# A minibinder against a Herbiconiux AbiEii/AbiGii family protein

The target was a nucleotidyl transferase AbiEii/AbiGii toxin family protein from Herbiconiux.

Target sequence: MSLTRDDLAAGLADLVAALAQSPEPVLLRLVGGAAISLVYDADRRSTVDIDGQLLPRAAVLDVATAVGARRGWGKDWINDAAAHFLPAGYGGREQEWVTVHDDGHVVIEVGSATMLLAMKLLAAQRRGMREFRDIAVLAAAAGVHSVDEAEEIFGEFYPGDAFTARTAAIVQDALDSGYQGRTTSFPVLG

Starting minibinder sequence: MRYFEGMTKKEQKQEEILDKLFFMLLELDKDMRKSGGYSEEELEEFIDDAAFLMEVAEKRLKAL

A model of the two together, with the target as the first chain:
């Protein structure tokens, strides 16, 4: 199943409404393709899921399963697989989040363009040409104009990880392409 | 990893082959973009295809 930008917005709106009944405040931290689609690249092709950090995890996932079921979506339409790859902050640059929704009970944050770029650079090191478009979009949004700047940002978020020649080549090609995303405001939910 | 630490000679050769393929595909992407003869959709499709070819090549080489 793949989710269009409209699907993502509708699903999040339903989720926020359902989470209003949760006894605990909720924080949803979005990264990956969904975050990019919602803010940095409105014309991005659909994504398979919403990925991020979900707090409290169990409460959010229980509600999300019910919301997705009503829409005929798989149980993993929203999940926290990407939380494993978030920058640790230890000895390096701290995670950066931008608040895009706050109704007093549910808060949604999206990774900054700079942090999302670093995460995509980490993913690209595993022969991931698939990251090309997202790297181009995020580099433009972050104001990154050279491979050296991308390498510096990567090293700030992921000290101790190598910035490979393959990743450098992808970045150079992305910058040379001049490709940019159509940046938009995060959808109004509710 | 670029200096093959902890890798056998066979694994080193496999990585060299995969590097050559990777850079050739990326040069082709660059050539296609410079030509002006391909839509954005076609260029995105090429990237998807190139990534898939890398996955297949790696899988086949490492199975040997």
């Amino acid at each position: 199943m793949s989710l269009t930008r409209d699907d993502l917005a509708a699903g999040l709106a339903d989720l926020v409404a359902a989470l209003a009944q949760s006894p605990e405040p909720v924080l949803l931290r979005l990264v990956g393709g969904a975050a990019i689609s919602l803010v940095y690249d409105a014309d991005r092709r659909s994504t398979v899921d919403i990925d991020g950090q979900l707090l409290p995890r169990a409460a959010v996932l229980d509600v999300a399963t019910a919301v997705g079921a009503r829409r005929g979506w798989g149980k993993d339409w929203i999940n926290d697989a990407a939380a494993h790859f978030l920058p640790a902050g230890y000895g390096g640059r701290e995670q950066e989040w931008v608040t895009v929704h706050d109704d007093g009970h549910v808060v949604i944050e999206v990774g900054s363009a700079t942090m999302l770029l670093a995460m995509k650079l980490l993913a690209a090191q595993r022969r991931g040409m698939r990251e090309f478009r997202d790297i181009a979009v995020l580099a433009a949004a972050a104001g990154v104009h050279s491979v050296d700047e991308a390498e510096e940002i990567f090293g700030e978020f992921y000290p101790g990880d190598a910035f490979t020649a393959r990743t450098a080549a992808i970045v150079q090609d992305a910058l040379d392409s001049g490709y940019q995303g159509r940046t938009t405001s995060f959808p109004v939910l509710g | 990893m670029r200096y093959f630490e902890g890798m056998t000679k066979k694994e080193q050769k496999q990585e060299e082959i995969l590097d050559k393929l990777f850079f050739m595909l990326l040069e082709l992407d660059k050539d296609m973009r410079k030509s002006g003869g391909y839509s954005e959709e076609e260029l995105e499709e090429f990237i998807d295809d190139a990534a898939f070819l890398m996955e297949v090549a790696e899988k086949r080489l490492k199975a040997l």

None of these binders was made or assayed, so all structures and effects on binding are predictions.

## L18T, F22W and D48Y

In the binder's first helix, Leu18 lay against target Arg127, and Phe22 against Met129, Arg166 and Ile170. In its second helix, Asp48 formed a salt bridge with target Arg45. The variant with all three replaced scored below the parent sequence, here the starting design. It could not be placed reliably on the target, so its contacts were unknown, and no single mutation could be blamed.

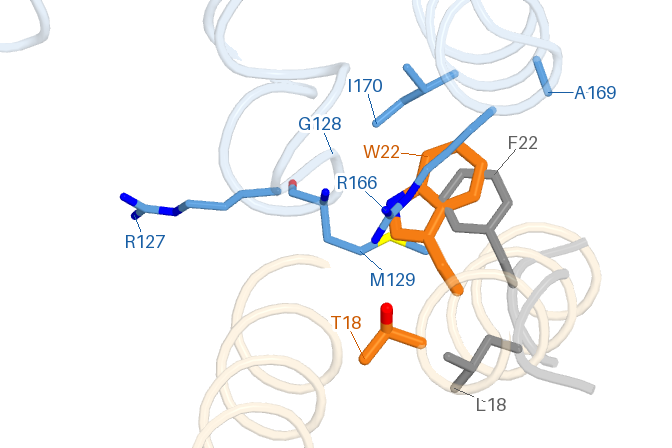
F22W and L18T beside target Arg127, Met129, Arg166 and Ile170, with old side chains gray, new ones orange and target residues blue. Each close-up shows one of several predicted models, with close polar atoms joined by dashes; the description keeps to bonds found in a majority of the models.

## L18I

Binder Leu18, which rested on target Arg127, was changed to its isomer isoleucine. This variant scored far below the parent sequence, and its position on the target was uncertain. Isoleucine branches closer to the backbone, which may have suited the helix or the space beside Arg127 less well.

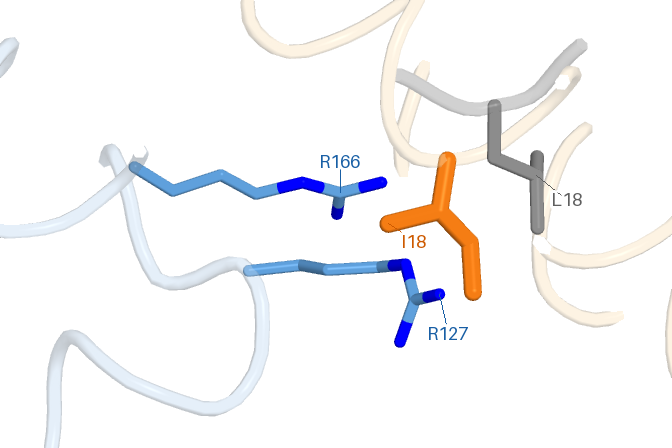
L18I near target Arg127 and Arg166, with the variant overlaid on the parent's pose.

## L26M

Methionine replaced Leu26, a first-helix residue nestled among target Met129, Ala169, Ile170 and Asp173. The result scored below the parent sequence. Met26 reached the same neighbors, but binder Glu15, Arg33 and Glu40 lost contacts with target Arg127, Ser177 and Tyr179, respectively. The longer, more flexible side chain may have shifted how the binder sat.

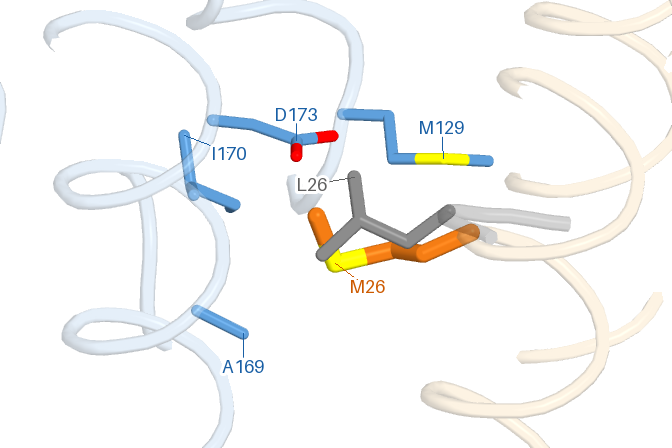
L26M among target Met129, Ala169, Ile170 and Asp173.

## E44Y

Glu44, in the binder's second helix, leaned on target Arg45 and formed salt bridges with it and Arg133. With tyrosine there, the variant scored about level with the parent sequence and was not kept. The ring lay against target Arg45, Arg133 and Tyr179, while binder Glu15 and Glu58 lost their hold on target Arg127. The added aromatic surface may have roughly offset the lost charge pairs.

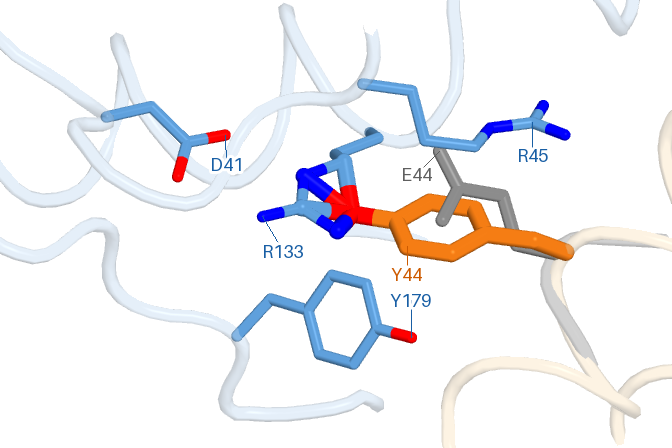
E44Y with target Asp41, Arg45, Arg133 and Tyr179.

## E44D

The same Glu44, paired with target Arg45 and Arg133, was shortened to aspartate. This variant scored above the parent sequence and took its place.

Asp44 retained only the salt bridge to Arg133. Elsewhere, target Arg127 gained a backbone hydrogen bond with binder Glu15, a salt bridge with Asp19 and contact with Phe22, though Glu58 no longer lay against it. The shorter acid may have let the first helix settle more favorably while still meeting the target's positive charge.

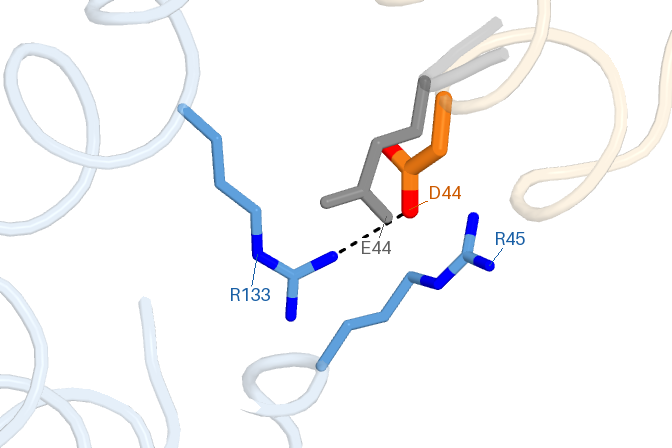
E44D beside target Arg45 and Arg133.

## E15K, L18K and A51M

Lysines replaced binder Glu15 and Leu18, both in contact with target Arg127, and methionine replaced Ala51, which touched target Arg130 from the second helix. Together the mutations scored below the parent sequence.

Lys15 found no lasting partner, and Lys18 only grazed target Arg166. Met51 spread over target Gly128, Met129 and Arg130. Some contacts appeared along the second helix, but binder Asp19 and Phe22 lost target Arg127. Placing positive charges near arginines plausibly hurt, although the bulk of Met51 could also have contributed.

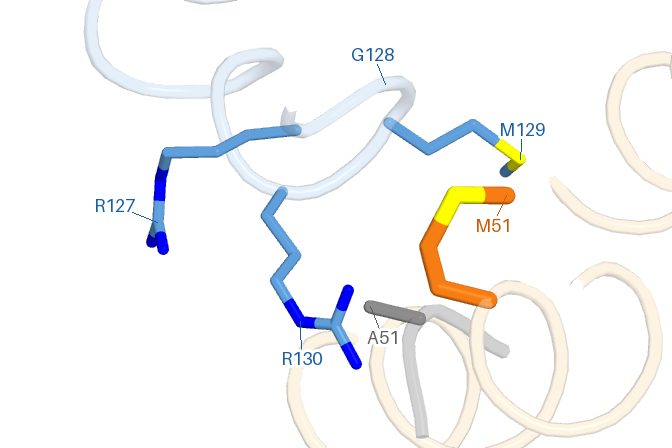
A51M with target Arg127, Gly128, Met129 and Arg130.

## E40N

Binder Glu40, on the second helix, paired with target Arg133 and touched Tyr179. Changing it to neutral asparagine made little difference, and the parent sequence stayed. Asn40 kept the Tyr179 contact without the salt bridge, and the first helix lost contacts with target Arg127. The charge at position 40 seemed dispensable, perhaps because binder Asp44 also paired with Arg133.

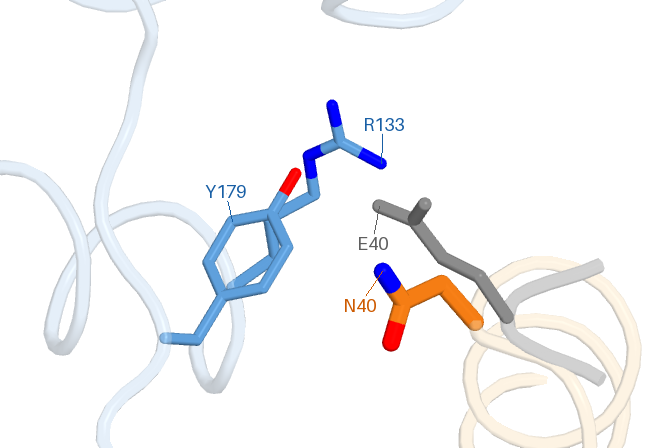
E40N near target Arg133 and Tyr179.

## A51S

Serine added a hydroxyl to binder Ala51, which sat against target Arg130. The variant scored below the parent sequence. Ser51 still touched Arg130, but binder Leu18 left target Arg127, and Glu15 switched from that arginine to Arg166. Either this rearrangement or the cost of partly burying a polar group could have been responsible.

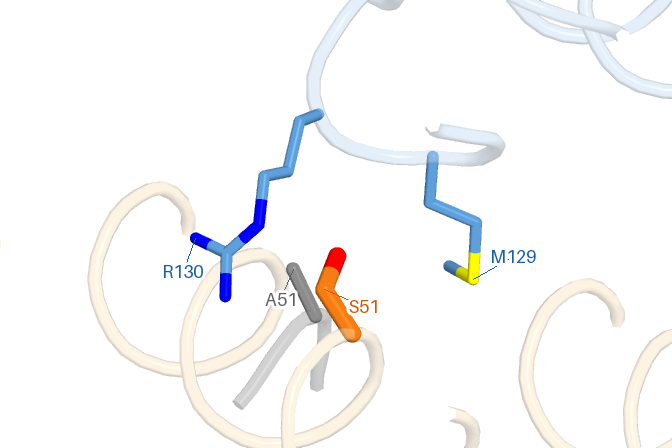
A51S beside target Met129 and Arg130.

## L26M on the E44D background

Binder Leu26, now touching target Met129, Ala169 and Ile170, was again changed to methionine. It scored below this parent sequence too. Met26 traded Ala169 for target Asp173, and binder Glu15, Leu18 and Asp19 lost interactions with target Arg127. The repeat suggested that leucine's shape mattered here as well as its hydrophobicity.

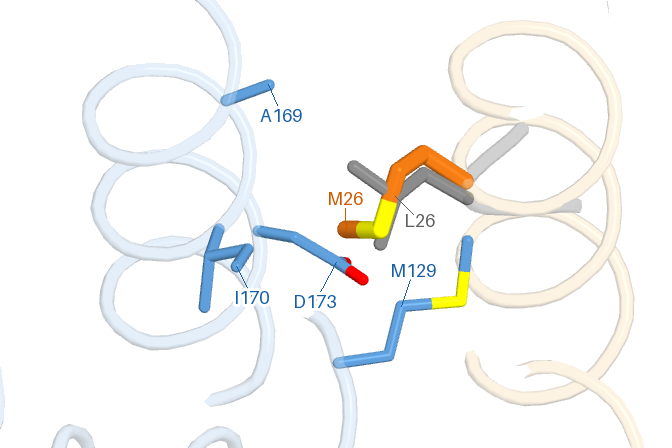
L26M with target Met129, Ala169, Ile170 and Asp173.

## D29F, E45D and A51S

Asp29, on the binder's first helix, lay close to the like charge of target Asp173. On the second helix, Glu45 had no regular target partner and Ala51 touched target Arg130. This combination scored above the parent sequence, and all three mutations were carried forward.

Phe29 settled against target Met129 and Phe132, and binder Arg33 gained a salt bridge with target Asp173. Asp45 remained unpartnered, and Ser51 stayed on Arg130. Binder Asp44 also paired with target Arg45, while Glu15 and Leu18 left target Arg127. Exchanging charge repulsion for hydrophobic packing was a plausible source of the gain, especially as A51S alone had been unfavorable, but D29F was never tried by itself.

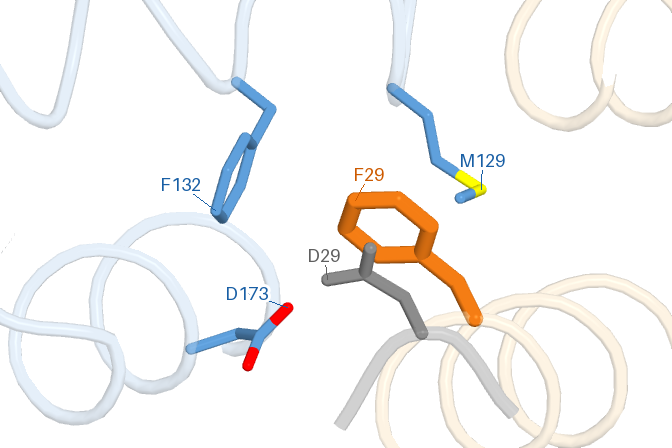
D29F with target Met129, Phe132 and Asp173.

## F23Y, L26M and R33E

All three mutations fell in the first helix. Phe23 touched target Ala165, Arg166 and Ala169; Leu26 touched target Met129, Ala169 and Asp173; and Arg33 paired with target Asp173 and rested on Ser177. The variant scored far below the parent sequence, with no dependable binding arrangement. Glu33 would be expected to repel Asp173, and L26M had already done poorly, but their shares could not be separated.

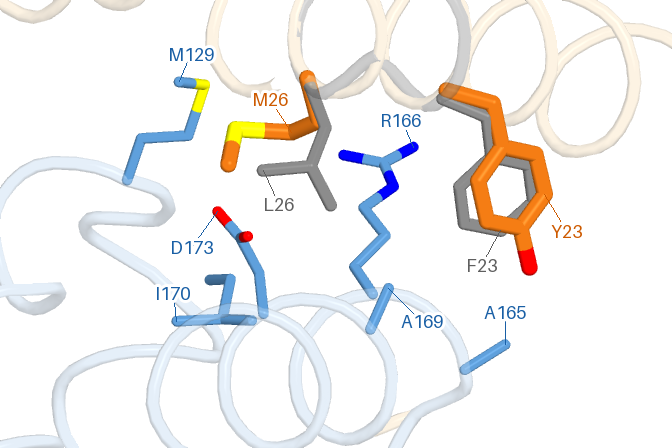
F23Y and L26M overlaid on the parent's pose, near target Met129, Ala165, Arg166, Ala169 and Asp173.

## F23L, R33Y and E55D

Binder Phe23 lay along target Ala165, Arg166 and Ala169, while Arg33 and second-helix Glu55 formed salt bridges with target Asp173 and Arg130, respectively. Replacing all three gave a variant that scored far below the parent sequence.

Leu23 merely brushed Ala169. Tyr33 touched target Ser177 and Tyr179 but had no charge to offer Asp173, and the shorter Asp55 no longer held Arg130, which binder Ser51 also left. Losing salt bridges on both helices probably contributed.

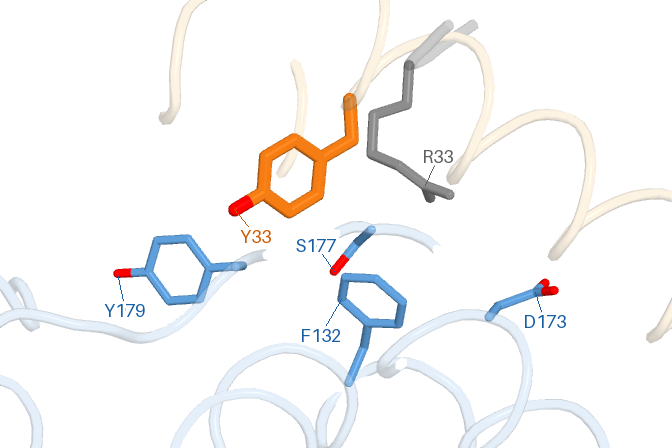
R33Y with target Phe132, Asp173, Ser177 and Tyr179.

## M1F, L18D and K30E

Met1, in the binder's opening loop, touched target Phe163 and Thr164. Leu18 by now only skimmed target Arg166, and first-helix Lys30 rested on target Asp173. The variant scored on a par with the parent sequence and was not adopted.

Phe1 made no lasting contact, Asp18 remained marginal, and Glu30 put a negative charge beside Asp173. New salt bridges from binder Asp44 to target Arg133, and from binder Asp45 and Asp48 to target Arg45, may have compensated. Position 18 seemed more tolerant now that it no longer lay on target Arg127.

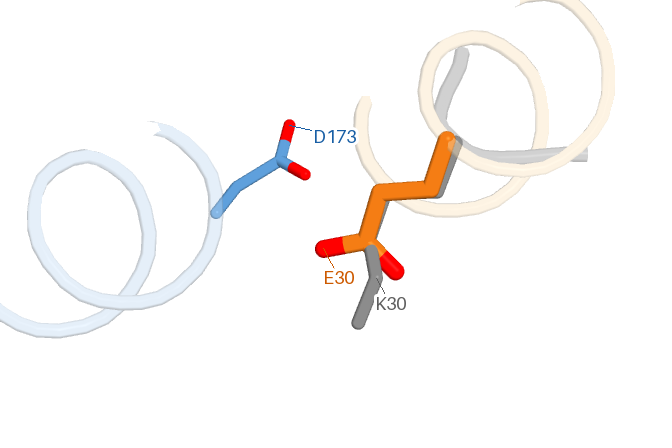
K30E beside target Asp173.

## L26T

Threonine replaced binder Leu26, which contacted target Met129, Ala169 and Asp173. The mutation scored far below the parent sequence and left the binder without a trustworthy placement. Small, polar and branched near the backbone, threonine probably underfilled this site and may also have destabilized the helix.

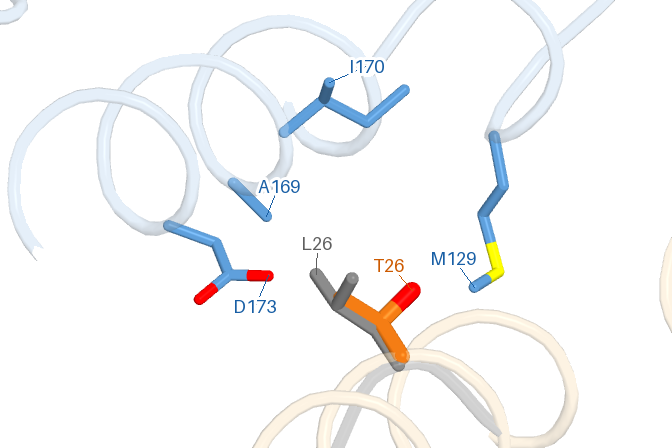
L26T overlaid on the parent's pose, with target Met129, Ala169, Ile170 and Asp173.

## L26F

The same leucine, between target Met129, Ala169 and Asp173, was changed to phenylalanine. This variant also scored far below the parent sequence. Phe26 kept those neighbors and added target Ile170, but binder Phe23 lost target Arg166 and Phe29 lost Met129. The larger ring may have wedged nearby side chains away from the target.

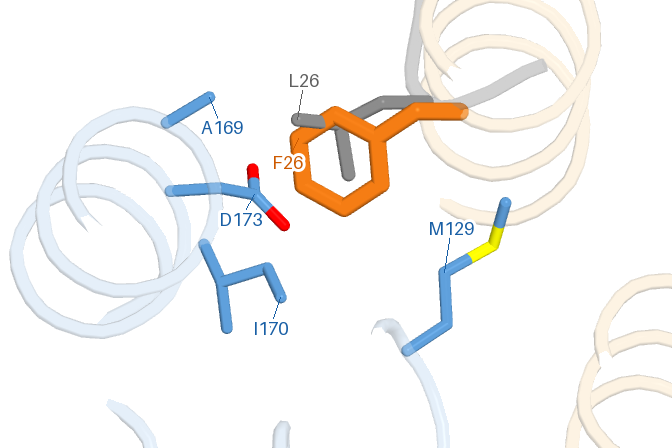
L26F among target Met129, Ala169, Ile170 and Asp173.

## I47A

Ile47, which contacted target Met129 and Arg130 from the second helix, was trimmed to alanine. The variant scored above the parent sequence and became the new parent.

Ala47 touched only Met129. Binder Asp44 moved its salt bridge from target Arg45 to Arg133, binder Asp45 took up Arg45, and Glu40 reached target Tyr179. Binder Phe23 meanwhile lost target Ala165 and Arg166. Removing bulk may have let the second helix's acids line up better with the arginines.

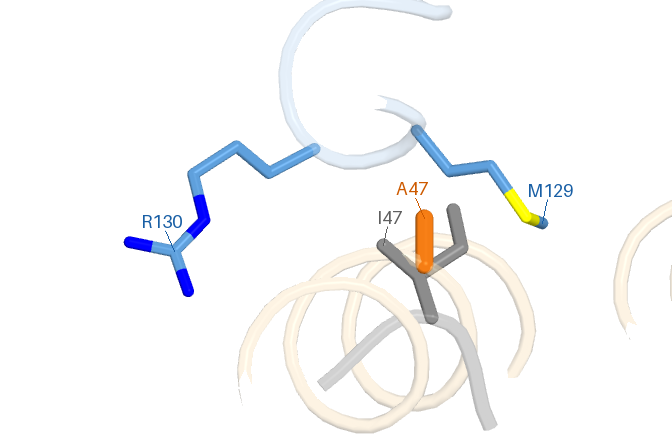
I47A beside target Met129 and Arg130.

## Y3E

Binder Tyr3, a loop residue with no persistent target contact, became glutamate. The variant scored about even with the parent sequence, which was retained. Glu3 found no partner either, consistent with a position outside the interface, although binder Glu40 lost its contact with target Tyr179.

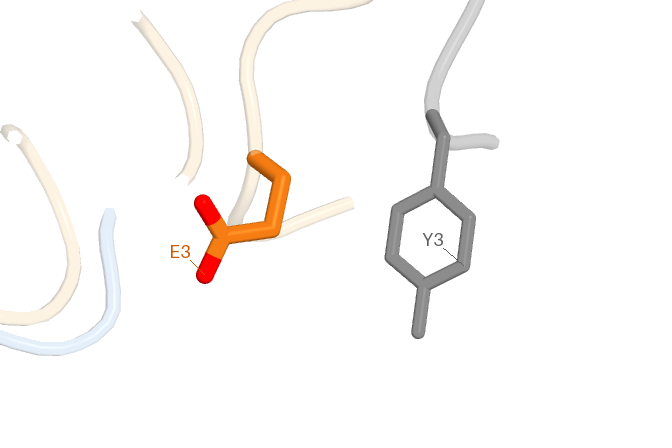
Y3E, with the parent overlaid on the variant's pose and no target residue near enough to draw.

## F23Y

Binder Phe23, by this point resting only on target Ala169, gained a hydroxyl as tyrosine. This variant scored above the parent sequence and was kept.

Tyr23 made only light contact with target Ala165, Arg166 and Ala169, and binder Glu40 lost target Tyr179, so the contacts did not explain the gain. The earlier poor result with F23Y may have come from its companions, L26M and R33E, or from the different parent.

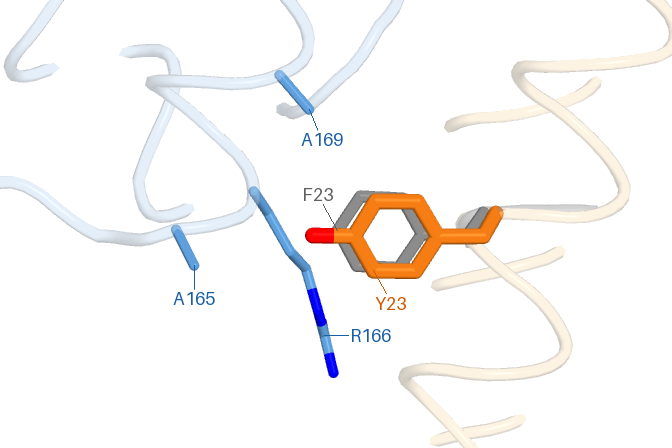
F23Y near target Ala165, Arg166 and Ala169.

## The design with F23Y, D29F, E44D, E45D, I47A and A51S

This last variant was the best overall. It scored far above the starting design, and its interface was predicted with confidence.

Final sequence: MRYFEGMTKKEQKQEEILDKLFYMLLELFKDMRKSGGYSEEELDDFADDASFLMEVAEKRLKAL

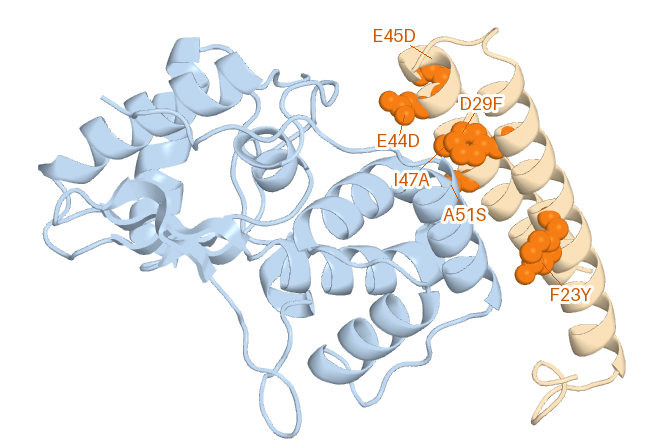
The whole final complex, with the target pale blue, the binder pale orange and side chains that differ from the start as orange spheres.

## What the predictions favored

The predictions favored a hydrophobic center around target Met129, built from Phe22, Leu26 and Phe29 on the binder's first helix and Phe46, Ala47 and Ala50 on its second. Fit appeared to matter more than bulk. Leucine scored above methionine, threonine and phenylalanine at position 26, while alanine scored above isoleucine at 47. At the edge of this patch, tyrosine was preferred to phenylalanine at 23 in the final background.

Around that center, the favored design met the target's arginines with acids: binder Glu15 and Asp19 faced Arg166, Glu40 and Asp44 faced Arg133, Asp45 and Asp48 faced Arg45, and Glu55 faced Arg130. Aspartate did better than glutamate at 44, and the charge at 40 seemed optional. Target Asp173 was met by binder Arg33 and Lys30. Binder Ser51 hydrogen-bonded to the target backbone at Arg127, Met129 and Arg130, although serine had not helped when introduced alone.

The predictions argued most clearly against replacing binder Leu26, and against isoleucine at 18 while that position lay on target Arg127. Lysines at 15 and 18, methionine at 51, replacing Arg33 and shortening Glu55 also looked risky, but each was seen only alongside other mutations.